The target is IscA, an iron-binding protein of Fe-S cluster assembly from Marinococcus.

Target sequence: MEITNGAKAVLEPLMEENNMDHLRVAVEEMEDSSQIGLVLQDPQENDQVVEANGIKVAVDNRVTDLMQDVTLDTQENDDGETQLVMAGLPEAE

Starting nanobody, numbered sequentially along the chain: QVQLVESGGGLVQAGDSLTLSCAASGRTLSTYAMGWFRQHPGKEREFVASIRGGGGSTYYADSVKGRFTISRDDVKNMVYLQMNSLKPEDTAVYYCAANPLNSPPNLPYNYQYWGQGTQVTVSS

Folding the sequences together gives this model.
């Protein structure tokens, strides 16, 4: 898992404002799919904690292999605002 | 400091429509995922609807699909929930929530900022 300098610049102020020292990659199961999300949360039991670009990330153990090749990056939305993205995430788990 | 304030709740009759508003202050939330949750008496909070920042993708709980519509006005820093064809089972406290990391999941623990709620009561 990688984190670009652009993503770090968005993430660090949010983590400081919320007094959080971890990001979390959470898995939410839907009736016909699983959703992977990035949230400000403390590590949960059985998470794999990794560090990328000086940022600690707790990864739900159901998706640790999937997240190995994912990059947290930034892109501009249609309004020109900087938005976080998870690049390299497959369509289905 | 992000603050979310819900408004527009009240007492209505079954079959009525109602629009809830969520006013955000302290920061522009245009790139945040925003959600509506509700809590029935004696129950845990449940997902109602969510909307992604930057692209406006929307998601709904099955129990409200086709009746409720989430929308946002990023210029006014507002999020709305249009509730049509209200039923007594829609009676709950409704909460606005935000995730600054733009994930619009249907679980409360994925949202970092919460309003204090607005009561909606639907009588038969």
């Amino acid at each position: 898992m990688e984190i670009t300098n652009g993503a770090k610049a968005v993430l660090e102020p949010l983590m400081e404002e919320n007094n959080m020292d971890h990001l979390r990659v959470a898995v939410e199961e839907m009736e016909d799919s699983s959703q992977i999300g990035l949230v400000l949360q403390d590590p949960q039991e059985n998470d794999q904690v990794v560090e990328a670009n000086g940022i600690k990330v707790a990864v739900d153990n159901r998706v640790t292999d999937l997240m190995q090749d994912v990059t947290l990056d930034t892109q501009e939305n249609d309004d020109g605002e900087t938005q976080l993205v998870m690049a390299g995430l497959p369509e289905a788990e | 400091q992000v603050q979310l304030v819900e408004s527009g709740g009240g007492l209505v009759q079954a079959g009525d429509s109602l629009t809830l508003s969520c006013a955000a202050s302290g920061r522009t939330l245009s790139t945040y995922a925003m959600g509506w949750f509700r809590q029935h008496p004696g129950k845990e909070r449940e997902f109602v609807a969510s909307i992604r920042g930057g692209g406006g993708s929307t998601y709904y709980a099955d129990s409200v699909k086709g009746r409720f519509t989430i929308s946002r006005d990023d210029v006014k820093n507002m999020v709305y929930l249009q509730m049509n064809s209200l039923k007594p089972e829609d009676t709950a406290v409704y909460y606005c929530a935000a995730n600054p990391l733009n994930s619009p999941p249907n679980l409360p623990y994925n949202y970092q900022y919460w309003g204090q709620g607005t009561q909606v009561t639907v009588s038969s």

None of these binders has been made or tested; the structures and binding effects are all computed predictions.

## Step 1: Gln112Asn

Gln112, in the binder's CDR3, rests against the target's Leu40 and hydrogen-bonds to its backbone. The Gln112Asn variant is a keeper, predicted to bind far better than the starting design. Asparagine preserves both interactions, and the binder's Asn110 gains a hydrogen bond to target Gln41. One methylene shorter, the amide probably reaches the same backbone with less flexibility to give up.

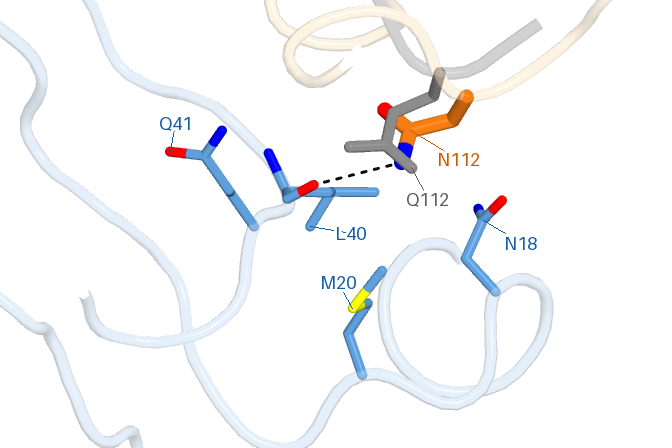
Gln112Asn beside target Leu40 and Gln41, with the old side chain gray, the new one orange and target residues blue. Dashes in these pictures mark polar contacts in a single prediction; only those that persist from model to model count as bonds in the text.

## Step 2: Ser103Thr

Ser103, also in CDR3, lies over a target strand at Gly37 and hydrogen-bonds to the backbone of Leu38. With Ser103Thr, the modelled complex weakens, so serine stays. Threonine keeps the bond and adds contact with target Leu38, but the binder's Asn106 loses touch with target Met30. The extra methyl may crowd a close approach and shift the loop.

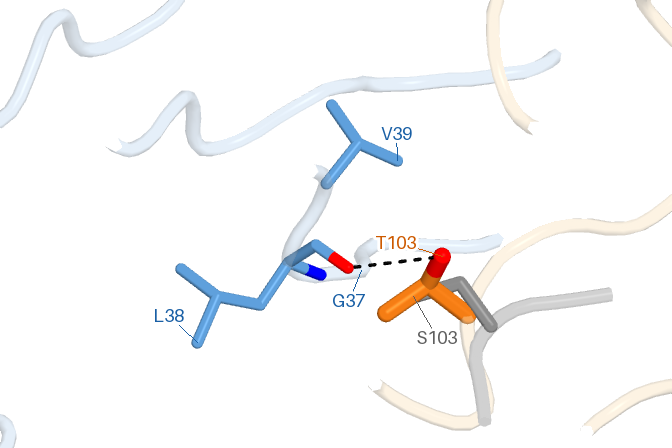
Ser103Thr against target Gly37, Leu38 and Val39.

## Step 3: Leu107Arg

Leu107 in CDR3 leans on the target's Glu28 and hydrogen-bonds to it through its own backbone. Predicted engagement by the Leu107Arg variant is essentially unchanged, and the swap is not adopted. One might expect a salt bridge, but the arginine only grazes that glutamate. The binder's Arg52 gains a hydrogen bond to target Gln35, which may offset the lost contact.

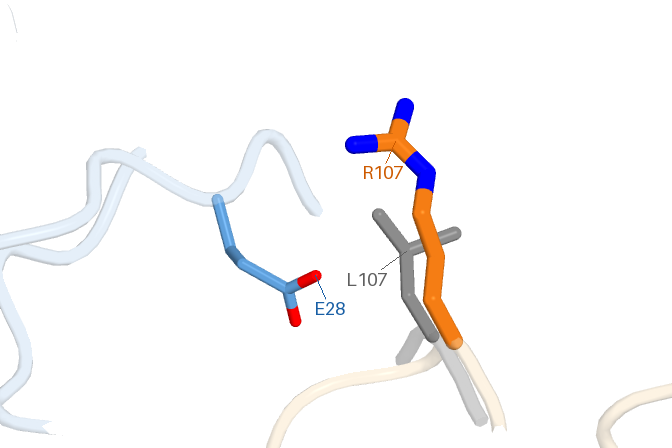
Leu107Arg next to target Glu28.

## Step 4: Ser103Gly/Tyr109Arg

Two CDR3 residues change together: Ser103, on the target's Gly37 and Leu38, and Tyr109, which only brushes target Gln41. For Ser103Gly/Tyr109Arg, predicted affinity rises sharply over the best design so far, and both swaps carry forward.

Gly103 makes a backbone-to-backbone hydrogen bond with target Leu38, while Arg109 settles against target Gln41 and bonds to it through its main chain. Elsewhere, binder Leu101 reaches target Leu11, binder Pro104 meets target Ala26, and binder Arg52 bonds to target Gln35. Glycine may let the loop lie closer to the strand, and arginine may suit this acidic target, but their contributions cannot be separated.

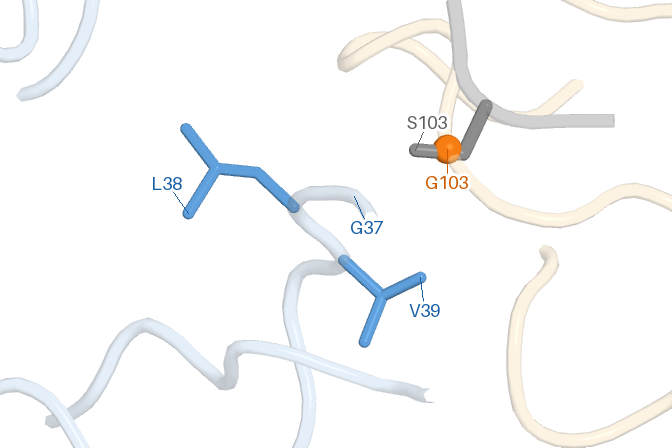
The Ser103Gly swap against target Gly37, Leu38 and Val39.

## Step 5: Leu101Glu

Leu101 in CDR3 sits among the target's Leu11, Leu38, Val39 and Leu40, where helix meets strand. Set against the best design so far, Leu101Glu is predicted to be a far weaker binder and is discarded. The variant cannot be placed reliably on the target, so there are no new contacts to read. Most likely a carboxylate cannot shed its water to enter such a greasy site.

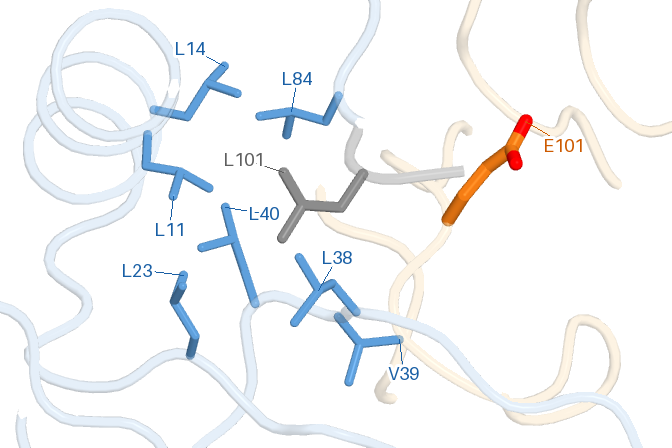
Leu101Glu, laid onto the earlier design's pose, among target Leu11, Leu14, Leu38, Val39 and Leu40.

## Step 6: Gly103Val

The binder's Gly103 pairs its backbone with that of target Leu38. Gly103Val is one to drop, with much poorer predicted binding. Valine touches target Val39, but the backbone bond disappears. Binder Leu101 also loses target Leu11, binder Leu107 its bond to target Glu28, and binder Tyr113 its packing against target Asn18. As with threonine, a branched side chain seems to find too little room here, and the disturbance spreads along CDR3.

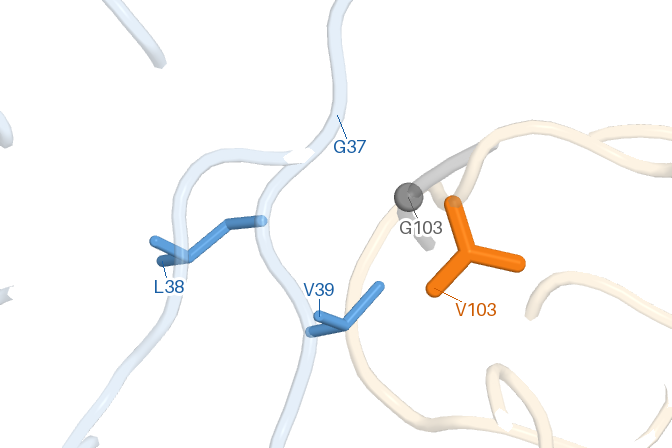
Gly103Val over target Gly37, Leu38 and Val39.

## Step 7: Tyr59His

Tyr59, in CDR2, contacts the target's Met30. With Tyr59His, the complex is predicted to hold about as well as before, and tyrosine is retained. Histidine meets the same methionine, although the binder's Pro105 no longer does. Apparently either flat ring can supply this contact.

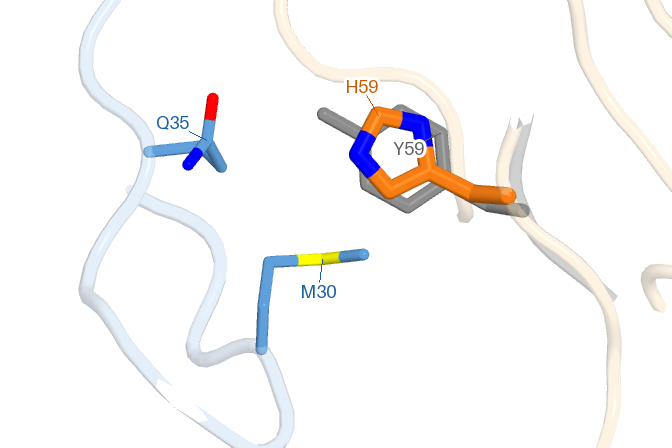
Tyr59His near target Met30 and Gln35.

## Step 8: Ser30Gly/Tyr113Leu

Ser30 in CDR1 hydrogen-bonds to the target's Glu81, while Tyr113 in CDR3 lies against Glu17 and Asn18 of a target helix and bonds to both. Predicted engagement wanes markedly with Ser30Gly/Tyr113Leu, and neither swap is kept.

Glycine makes no lasting contact, and leucine only skims target Asn18. Binder Thr31 also leaves target Gln83, and a salt bridge between framework Lys65 and target Glu31 is lost. Each swap removes a hydrogen-bonding hydroxyl, a plausible cause, though this step cannot divide the blame.

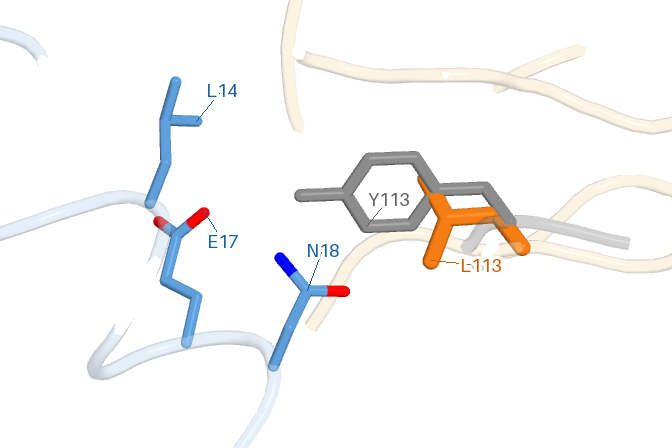
The Tyr113Leu swap beside target Leu14, Glu17 and Asn18.

## Step 9: Ser30Leu

Here the binder's Ser30, the partner of target Glu81, changes alone. For Ser30Leu, predicted affinity falls below that of the best design so far, so serine remains. Leucine touches the target's Asp79 and Glu81 but cannot hydrogen-bond to them with its side chain. Hydrocarbon is probably a poor substitute for a hydroxyl beside these carboxylates.

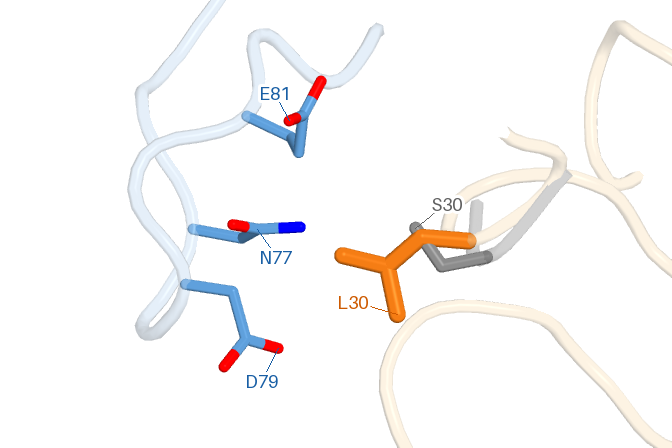
Ser30Leu near target Asn77, Asp79 and Glu81.

## Step 10: Pro100Met

Pro100 in CDR3 nestles against the target's Leu14 and Leu40. Compared with the best design so far, Pro100Met is a much weaker binder in the prediction and is set aside. Methionine makes only glancing contact with target Leu14, and binder Tyr113 loses its packing against target Asn18. Proline's compact ring restrains the backbone, and a long, flexible chain presumably reproduces neither its shape nor its stiffness.

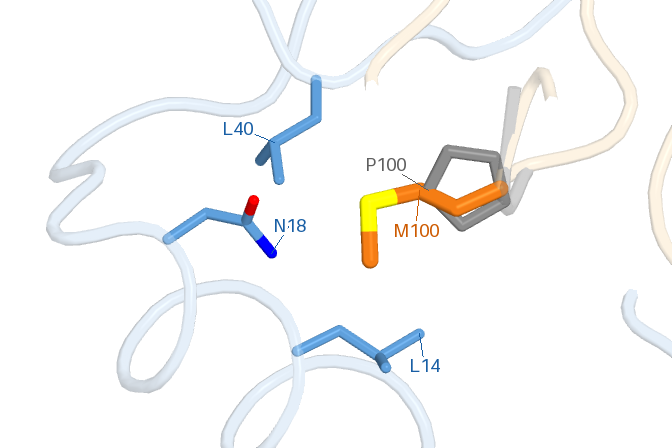
Pro100Met near target Leu14, Asn18 and Leu40.

## Step 11: Tyr113Asp

The binder's Tyr113 offers both packing and hydrogen bonds to target Glu17 and Asn18. The Tyr113Asp variant is dropped, as it is predicted to bind far worse. Aspartate forms no stable contact with the target. It is probably too short to bridge the gap, and its negative charge is unlikely to be welcome near the target's Glu17.

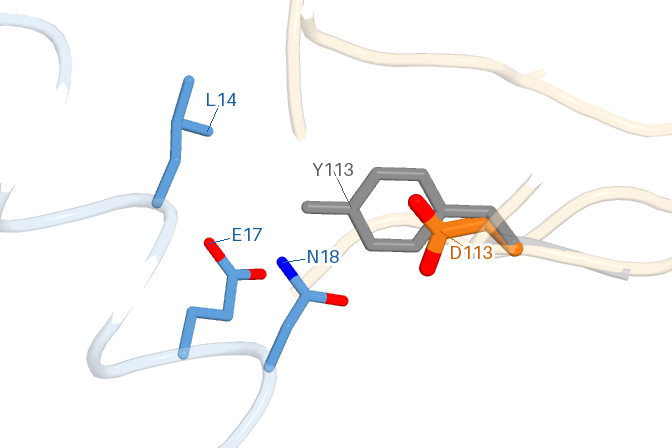
Tyr113Asp facing target Leu14, Glu17 and Asn18.

## Step 12: Asn106Thr

Asn106 in CDR3 touches the target's Met30 and hydrogen-bonds to target Glu28 through its own backbone. Owing to Asn106Thr, the modelled complex strengthens, and this becomes the best design so far. Threonine keeps those interactions and adds a side-chain hydrogen bond and packing with target Glu28, while binder Pro105 gains contact with target Gln35. A hydroxyl paired with a methyl seems well matched to a surface that presents a carboxylate beside a methionine.

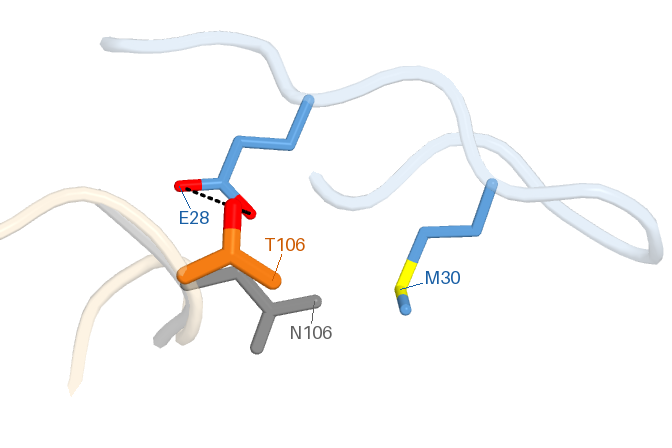
Asn106Thr against target Glu28 and Met30.

## Step 13: Asn99Ile/Pro105Lys

In CDR3, Asn99 lightly touches the target's Leu38 and Val39, and Pro105 rests on target Gln35. Predicted engagement drops steeply with Asn99Ile/Pro105Lys, so both are left behind.

Isoleucine finds no consistent partner, and lysine merely brushes target Glu28 and Gln35. Binder Pro104 and Leu107 gain packing with target Val27 and Glu28, respectively, but CDR2's Arg52 and Tyr59 lose their hold on target Gln35. The loop may have rearranged, and either swap could be responsible.

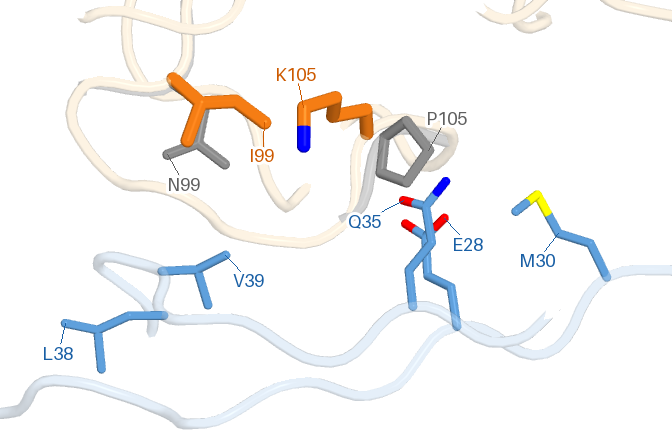
Asn99Ile/Pro105Lys with target Glu28, Gln35, Leu38 and Val39.

## Step 14: Tyr113Ser

The binder's Tyr113 still lies against target Glu17 and Asn18, hydrogen-bonded to both. For Tyr113Ser, predicted affinity falls relative to the best design so far, and tyrosine stays. Serine has a hydroxyl but holds no contact with the target. This suggests that the ring matters too, both as a packing surface and as the spacer that carries the hydroxyl to the helix.

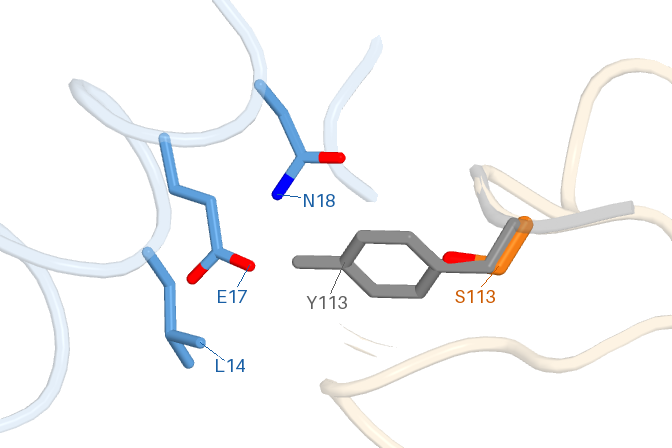
Tyr113Ser opposite target Leu14, Glu17 and Asn18.

## Step 15: Pro100Leu

The swap here replaces the binder's Pro100, seated against target Leu14 and Leu40. Set against the best design so far, Pro100Leu is a far weaker predicted binder and is not kept. Leucine touches the same residues, but the surroundings suffer: binder Gly103 loses its backbone bond to target Leu38, binder Asn112 its packing against target Leu40, and binder Tyr113 its bond to target Glu17. Together with the methionine result, this suggests that proline shapes the loop in a way hydrophobicity alone cannot.

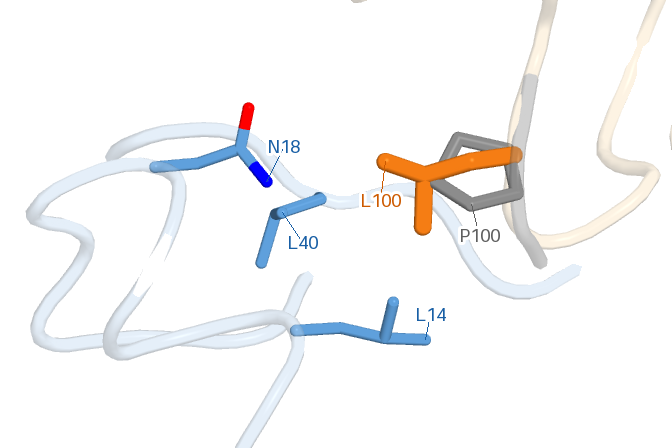
Pro100Leu with target Leu14, Asn18 and Leu40.

## Step 16: Asn112Leu

The binder's Asn112 lies against target Leu40 and hydrogen-bonds to its backbone. Asn112Leu is predicted to bind far worse and is dropped. Leucine, of similar size, keeps the packing but cannot make the bond. Binder Pro104 gains contact with target Val27, while the neighbouring Tyr113 loses its packing against target Glu17 and Asn18. The amide probably pins this end of CDR3 in place.

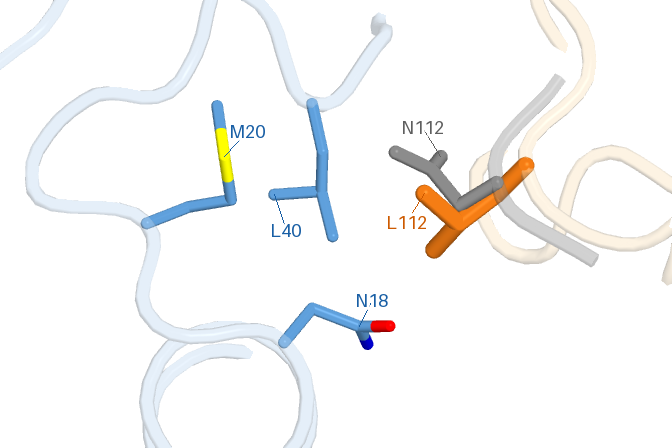
Asn112Leu beside target Asn18, Met20 and Leu40.

## What the predictions favor

The best design overall is the one from step 12, carrying Ser103Gly/Asn106Thr/Tyr109Arg/Gln112Asn. Its interface is modelled with confidence, and it is predicted to bind far better than the starting nanobody.

Final sequence: QVQLVESGGGLVQAGDSLTLSCAASGRTLSTYAMGWFRQHPGKEREFVASIRGGGGSTYYADSVKGRFTISRDDVKNMVYLQMNSLKPEDTAVYYCAANPLNGPPTLPRNYNYWGQGTQVTVSS

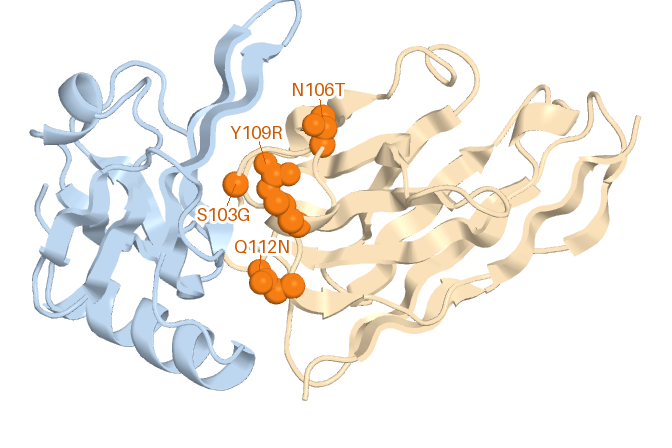
The final complex, with the target pale blue, the binder pale orange and side chains that differ from the start as orange spheres.

CDR3 carries most of the interface. The predictions favor a rigid proline at binder position 100 and a hydrophobic leucine at 101, covering the target's Leu11, Leu14 and Leu38 to Leu40. At binder position 103 they favor very little bulk, with glycine pairing backbone to backbone with target Leu38. Glycine arrived together with Arg109, which lies against target Gln41, so their individual benefits remain unresolved.

Around that core, they favor polar side chains of the right reach: Thr106 for target Glu28 and Met30, Asn112 for the backbone of target Leu40, Tyr113 for target Glu17 and Asn18, and CDR1's Ser30 for target Glu81. Binder positions 59 and 107 each tolerate the alternative tried, without gain.

The things to avoid in the binder are a negative charge at 101, branched side chains at 103, flexible replacements for Pro100, short residues at 113, and hydrocarbon in place of the hydrogen-bonding groups at 30 and 112.